# Editing a nanobody against an MmcQ/YjbR family protein

The target was an MmcQ/YjbR family DNA-binding protein from Oenococcus oeni.

Target sequence: MTNISLKSRIEHFQDFGNHLPHAKVYYREDWETLYFDLAGKMFGVMSLNAADNATVTLKGQPEANATLCEMYRDISAGYHMNKKHWIFIKLSTDELSDQEIEKMIENSYSLVFSNLSLSIRKSFAKVK

Starting nanobody (both chains are numbered sequentially): QVQLAESGGGLVQPGGSLRLSCSASGGNFYAMGSGWYRQAPGKQRELVASIINLDGIRTNYADSVKGRFTISRDNVEKRVYLEMNNLKPEDTAVYYCNAFSDGDEYWGQGTQVTVSS

The predicted pose of the binder on its target:
């Protein structure tokens, strides 16, 4: 994947995350990463620079994460994180489509959303 | 529930050195990012240094401390350090450590650093 195509992919996933309800994806200067924020909770981080080692880090269910890591060379467990719940996805991947990564972003968002306090969920006017 | 505690602050003369330490206890703690921030009286809290371990280890420093301060982390001991050298009166502040664990942000209570002749 070229650096131009990789940059477009990063911009696309930033836009995708920003369109999830109540989510914001913004650059954190202190971390030098794009930060996926839902009500002050992280649901992902993503490399800003379009380099071969660029990744997006997402939350997932432990069993699903283990399966994904076995299925894809471009998915690995998060180092020094709760490695059962977090995966790295290599953004230069040719194993995964943008649509598959979008579903993983949505899943991460949904996991974090479901663990928000009732007060916060009620303030979103779509409390389950 | 994670708890962070800072130590190593104190009074030092200009040109001196201090080493701050931040320890974590409680819960299943796995830091993905940690940092040191400071707040001087009447000022907003500002980044001093950060250390992120997501897709590799990366450090970031405020321009005012580059070359004088070093952040480091010991994941086994669950500690974050700030080595402060060539201290200046402008470094006087309360220093806070912070860490992110499983998407949640935690802060220490702060430790006072005073640089005065």
């Amino acid at each position: 994947m070229t650096n131009i195509s990789l940059k477009s992919r990063i911009e696309h996933f930033q836009d995708f995350g920003n369109h999830l309800p109540h989510a914001k994806v913004y650059y954190r200067e202190d971390w030098e990463t794009l930060y996926f924020d839902l009500a002050g909770k992280m649901f992902g981080v993503m490399s800003l620079n379009a380099a071969d080692n660029a990744t997006v880090t997402l939350k997932g269910q432990p069993e699903a994460n283990a399966t994904l890591c076995e299925m894809y060379r471009d998915i690995s467990a998060g180092y020094h994180m709760n490695k059962k719940h977090w995966i790295f996805i290599k953004l230069s991947t040719d194993e995964l489509s943008d649509q598959e990564i979008e579903k993983m972003i949505e899943n991460s968002y949904s996991l974090v959303f479901s663990n928000l306090s009732l007060s916060i969920r009620k303030s979103f006017a779509k409390v389950k | 529930q994670v708890q962070l505690a800072e130590s190593g602050g104190g009074l030092v003369q200009p040109g001196g050195s201090l080493r701050l330490s931040c320890s974590a206890s409680g819960g299943n703690f796995y830091a993905m990012g940690s940092g040191w921030y400071r707040q001087a009286p009447g000022k907003q809290r500002e980044l001093v240094a950060s250390i992120i371990n997501l897709d590799g280890i990366r450090t970031n420093y405020a321009d005012s401390v580059k070359g004088r301060f070093t952040i480091s982390r010991d994941n086994v001991e669950k500690r974050v350090y700030l080595e402060m050298n060539n201290l200046k009166p402008e470094d006087t502040a309360v220093y806070y450590c912070n860490a992110f664990s499983d998407g949640d942000e935690y802060w220490g209570q702060g430790t006072q650093v005073t640089v005065s002749s």

Every structure and every gain, loss or lack of change described here was computed, not measured.

## CDR3 and the start of CDR2

The first design changed Gly103 to Thr in the nanobody's CDR3. The glycine had formed a backbone-to-backbone hydrogen bond with target Met42, a strand residue. The edit was predicted to impair binding severely, and no reliable complex emerged. So close an approach of backbones probably left little room for a side chain. The starting nanobody remained the parent sequence, the base for further edits.

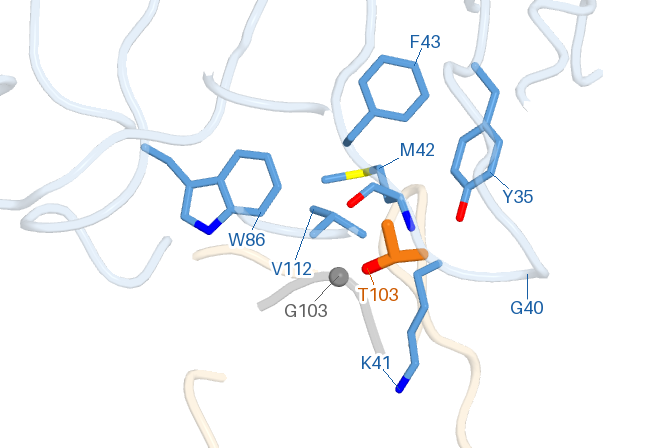
Gly103 to Thr, overlaid on the parent's pose near target Lys41, Met42 and Trp86, with the old side chain gray, the new one orange and target residues blue. Only one of the repeated predictions is pictured each time, with dashes for its possible hydrogen bonds; a bond that most other predictions lack is treated as absent in the text.

Next door, Asp102 to Ser replaced a residue that made a salt bridge with target Lys59 and a hydrogen bond with target Trp86. This too was predicted to impair binding greatly, leaving the pose uncertain. Serine, shorter and uncharged, presumably could not stand in for the carboxylate.

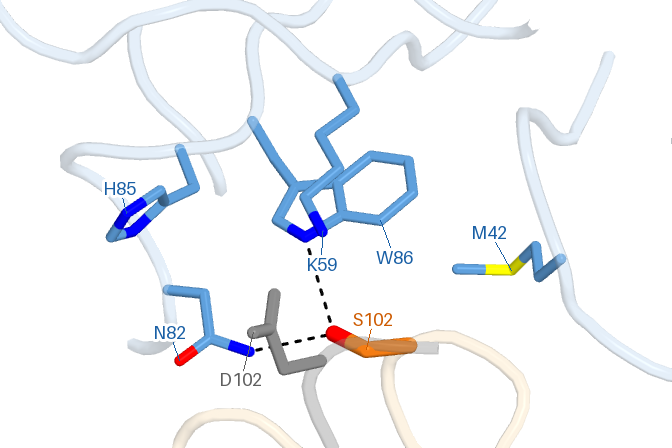
Asp102 to Ser, with target Lys59 and Trp86.

In CDR2, Ser50 to Gly removed a hydroxyl that bonded to the backbone of target Asp30. Predicted binding was essentially unchanged, and the edit was not kept. Glycine only grazed Asp30, while small contact gains and losses appeared elsewhere, so the hydrogen bond seemed dispensable.

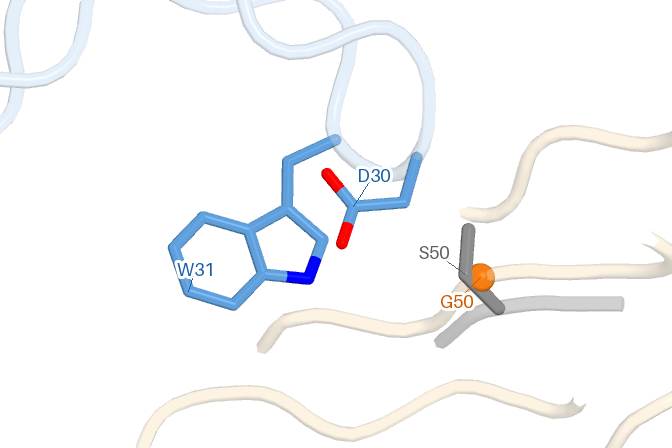
Ser50 to Gly, beside target Asp30 and Trp31.

Phe100 to Asn altered a CDR3 residue that lay against target Arg28, Trp31 and Tyr35. The edit was predicted to improve binding, and this design became the parent sequence. Asparagine still touched Trp31 and hydrogen-bonded to Tyr35. Nanobody Glu105 gained a salt bridge with target Arg28, although nanobody Asn75 lost contact with target His80. A smaller, polar residue may have suited this partly polar patch and freed Arg28 to pair.

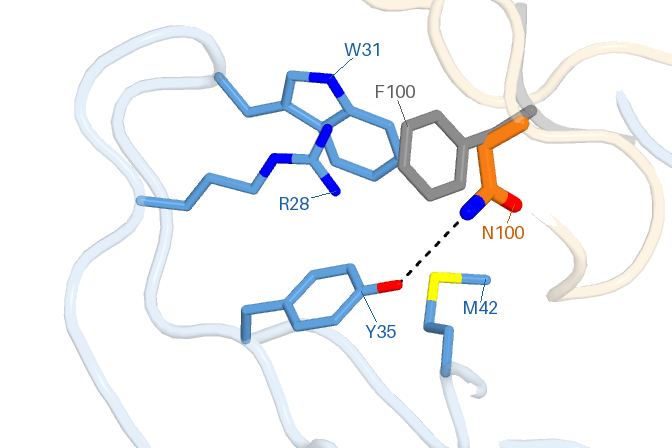
Phe100 to Asn, among target Arg28, Trp31 and Tyr35.

Asp102 to Ser was tried on the new parent sequence, again replacing the partner of target Lys59 and Trp86. Once more it was predicted to impair binding heavily, with no dependable pose. Asn100 had apparently not eased the need for this aspartate.

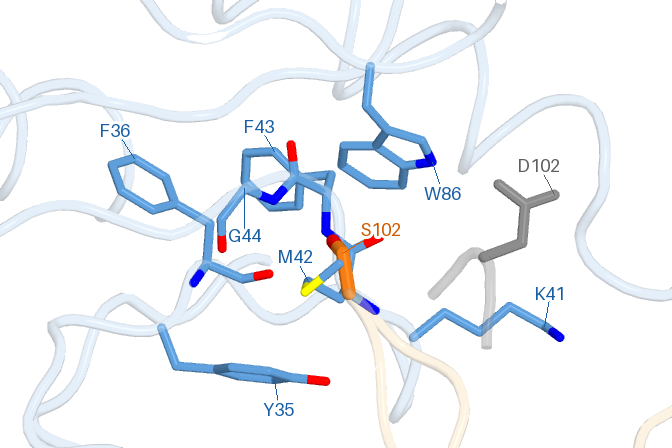
Asp102 to Ser, overlaid on the parent's pose near target Lys41, Met42 and Trp86.

## CDR1 and CDR2

Asn53 to Tyr enlarged a CDR2 residue that rested against target His80 and hydrogen-bonded to it. The design was predicted to impair binding sharply and could not be placed with confidence. The aromatic ring may have been too bulky beside this target loop.

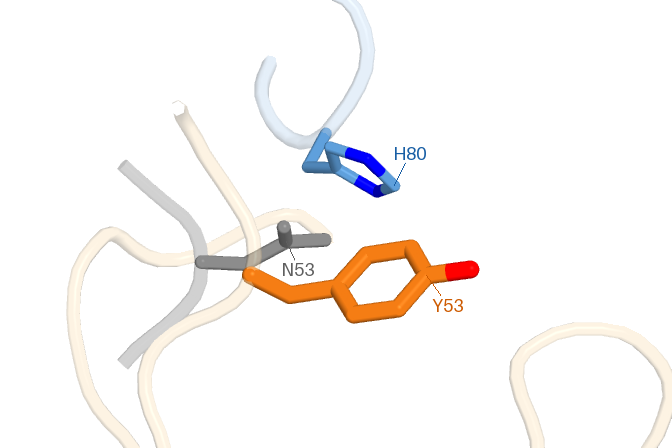
Asn53 to Tyr, overlaid on the parent's pose beside target His80.

In CDR1, Gly33 to Val added a side chain where the nanobody had only brushed target Trp31. This was predicted to improve binding substantially, and it was carried forward. Valine nestled against the indole ring, probably filling a hydrophobic gap. Nanobody Arg58 gained a salt bridge with target Glu32, and nanobody Asn60 a hydrogen bond to the backbone of target Asp30. The bond from Asn100 to target Tyr35 disappeared, suggesting that it was not essential.

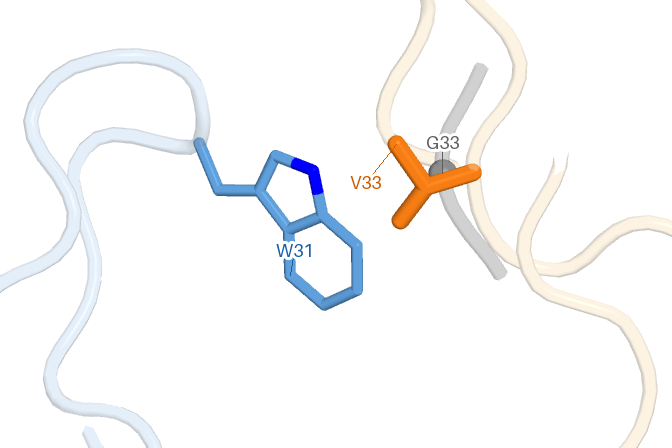
Gly33 to Val, next to target Trp31.

Ala31 to Gly trimmed a CDR1 residue with no stable target contact. The edit was predicted to impair binding and was dropped. Glycine made only a glancing contact with target His80, while Asp102 lost its salt bridge to target Lys59 and nanobody Asp55 drew away from target Phe88. A more flexible CDR1 may have unsettled the neighboring loops.

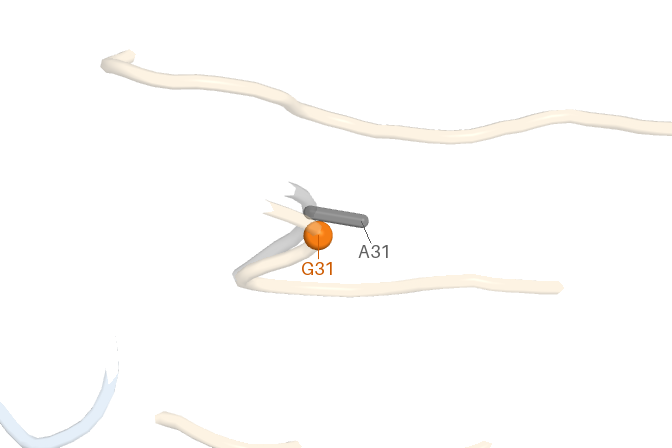
Ala31 to Gly, with no target residue near enough to be drawn.

Ser50 to Leu exchanged the hydrogen bond to the backbone of target Asp30 for a larger, nonpolar side chain. Modelled binding stayed about level, so the parent sequence stood. Leucine leaned on Asp30 instead. Together with the glycine result, this suggested a tolerant position.

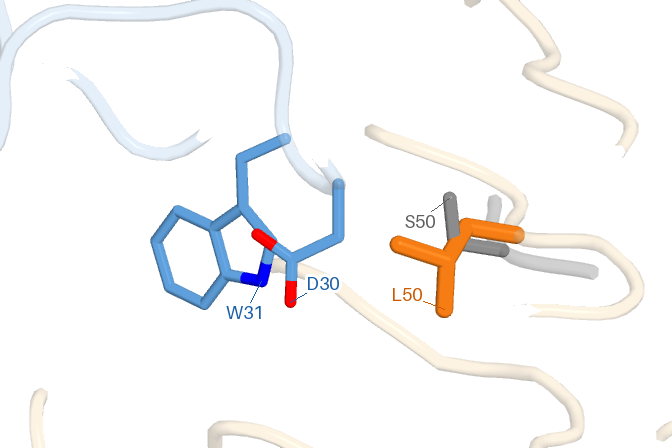
Ser50 to Leu, beside target Asp30 and Trp31.

Leu54 to Trp changed a CDR2 residue that touched target Val45 and bonded through its backbone to target Lys83. It was predicted to impair binding markedly, and no trustworthy pose was found. Tryptophan is also hydrophobic, so its size and shape were the likely problem.

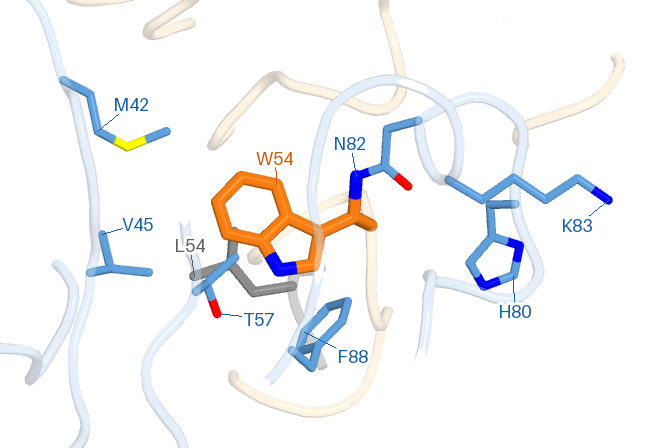
Leu54 to Trp, among target Val45, Lys83 and Phe88.

Asp55 to Glu lengthened a CDR2 side chain that hydrogen-bonded to target Thr55 and lay against both it and Phe88. The predicted effect on binding was negligible, and the edit was set aside. Glutamate kept only the Phe88 contact, while nanobody Tyr30 gained a hydrogen bond to target His80. These changes may have offset each other.

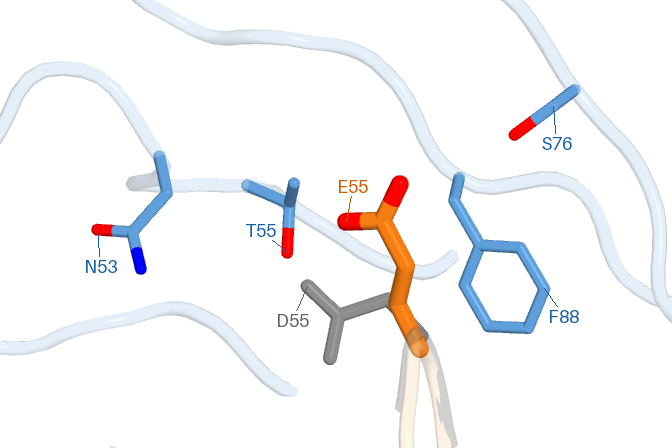
Asp55 to Glu, near target Thr55 and Phe88.

Met32 to Trp replaced a CDR1 residue seated against target Met42 and Trp86. This edit was predicted to impair binding severely, leaving no credible complex. Flexible methionine probably fitted a space that a rigid double ring could not.

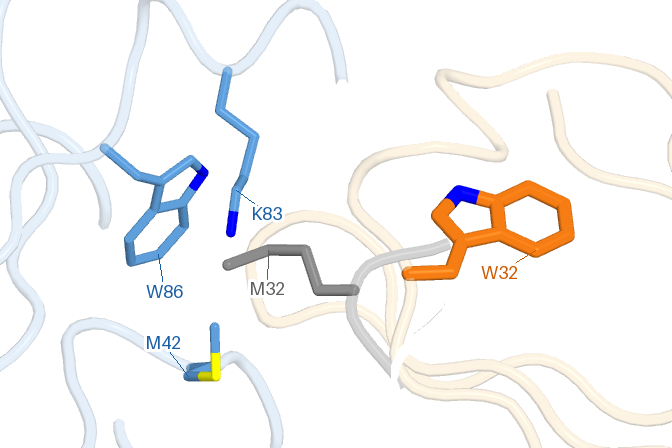
Met32 to Trp, overlaid on the parent's pose near target Met42 and Trp86.

## Across the three loops

One design combined Tyr30 to Asp, Val33 to Phe, Ile52 to Pro and Gly103 to Asp. Tyr30 had touched target Met81 and Lys83, Val33 and Ile52 had met target Trp31, and Gly103 had bonded to the backbone of target Met42. Together the edits were predicted to impair binding greatly, and the pose was unreliable. No single edit could be blamed, though losing Gly103 had been harmful before.

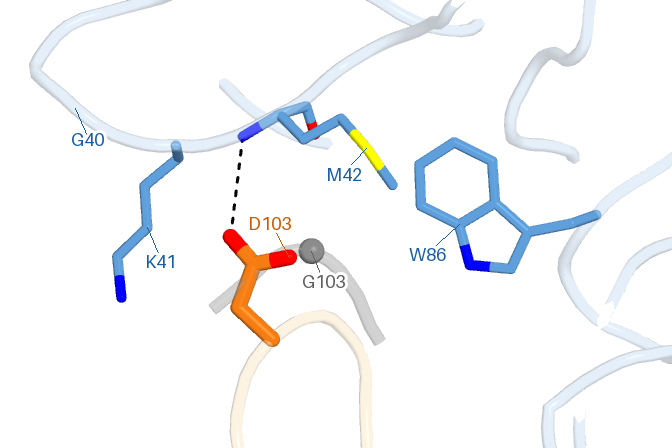
Gly103 to Asp, near target Lys41, Met42 and Trp86.

Another combined Val33 to Gly, Ile52 to Val, Asn53 to Ser and Asp104 to Glu. Val33 and Ile52 had contacted target Trp31, Asn53 now bonded through its backbone to target Lys83, and Asp104 formed a salt bridge with target Lys41. The set was predicted to impair binding heavily, with no convincing pose. Shrinking Val33 and Ile52 plausibly weakened the hold on Trp31, but the individual effects could not be separated.

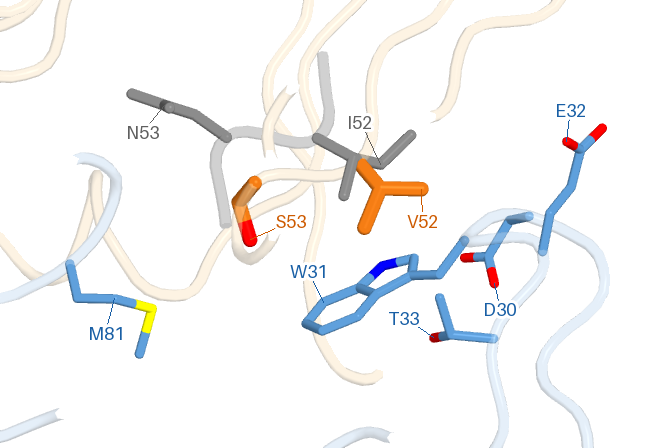
Ile52 to Val and Asn53 to Ser, with target Asp30, Trp31 and Met81.

Gly103 to Arg put a long, positive side chain at the backbone contact with target Met42. It was predicted to impair binding sharply and gave no well-defined complex. Polar, acidic and basic replacements had now all appeared in poor designs, pointing to a need for glycine's small size or backbone freedom.

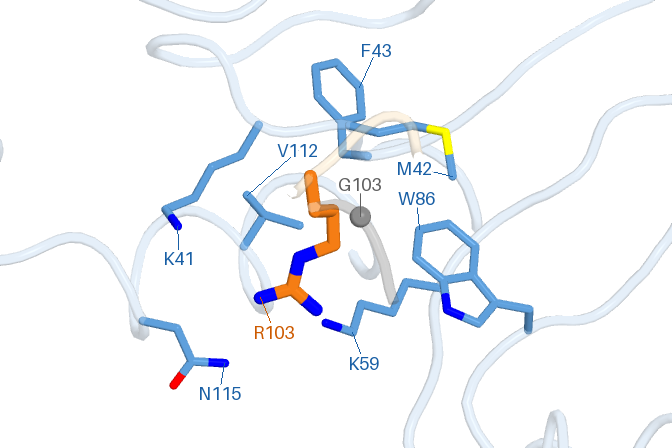
Gly103 to Arg, overlaid on the parent's pose near target Lys41, Met42 and Lys59.

Within CDR2, a design joined Ser50 to Leu, Asn53 to Asp, Asp55 to Glu and Ile57 to Pro. Ser50 had bonded to target Asp30, Asn53 to target Lys83, and Asp55 to target Thr55 while also touching Phe88. Ile57 had no lasting contact. The combination was predicted to improve binding and was kept. Leu50 rested on Asp30 and Glu55 on Phe88, while Asp53 and Pro57 made no persistent contacts. The contacts did not explain the gain. Leu50 and Glu55 had each been neutral alone, so Asp53, a loop stiffened by Pro57, or the edits acting jointly could have been responsible.

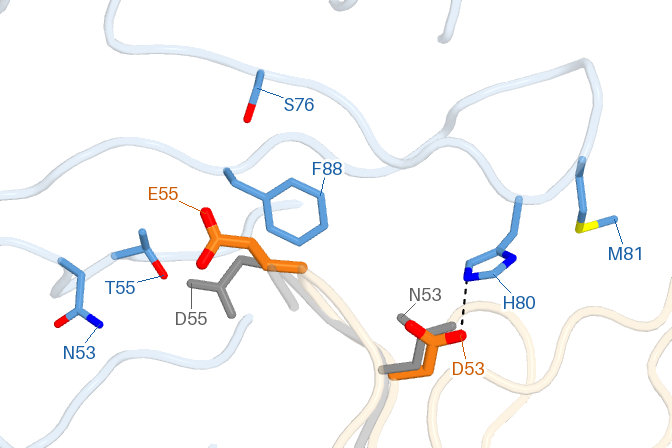
Asp55 to Glu and Asn53 to Asp, with target Thr55, His80 and Phe88.

## The whole interface

That design was the best overall, predicted to bind far better than the start and with a confidently modelled interface. It carried Val33, Leu50, Asp53, Glu55, Pro57 and Asn100.

Final nanobody: QVQLAESGGGLVQPGGSLRLSCSASGGNFYAMVSGWYRQAPGKQRELVALIIDLEGPRTNYADSVKGRFTISRDNVEKRVYLEMNNLKPEDTAVYYCNANSDGDEYWGQGTQVTVSS

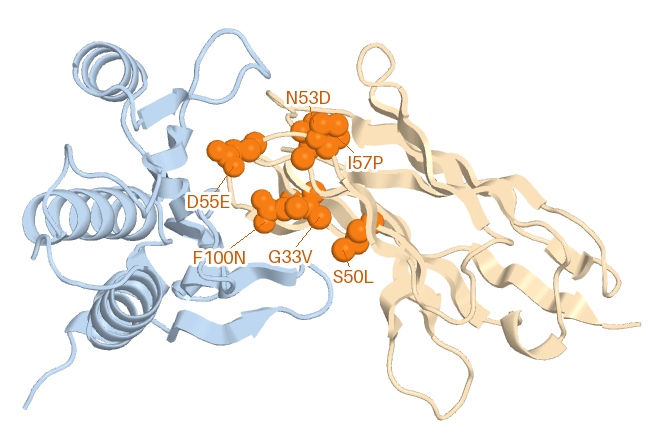
The final complex, with the target pale blue, the nanobody pale orange and the side chains that differ from the start as orange spheres.

The predictions favored a CDR3 with Asp102 facing target Lys59 and Trp86, and Gly103 against the backbone of target Met42. Nanobody Asp104 paired with target Lys41 and Arg58 with target Glu32, though neither was tested alone.

Around target Trp31, they favored compact side chains: hydrophobic Val33 alongside Ile52, and asparagine over phenylalanine at 100. Medium-sized hydrophobic residues suited nanobody position 32, against target Met42 and Trp86, and position 54, against target Val45. Positions 50 and 55 tolerated the changes tried.

The edits to avoid, by these predictions, were large aromatics at nanobody positions 32, 53 and 54, glycine at 31, loss of the carboxylate at 102, and a side chain at 103.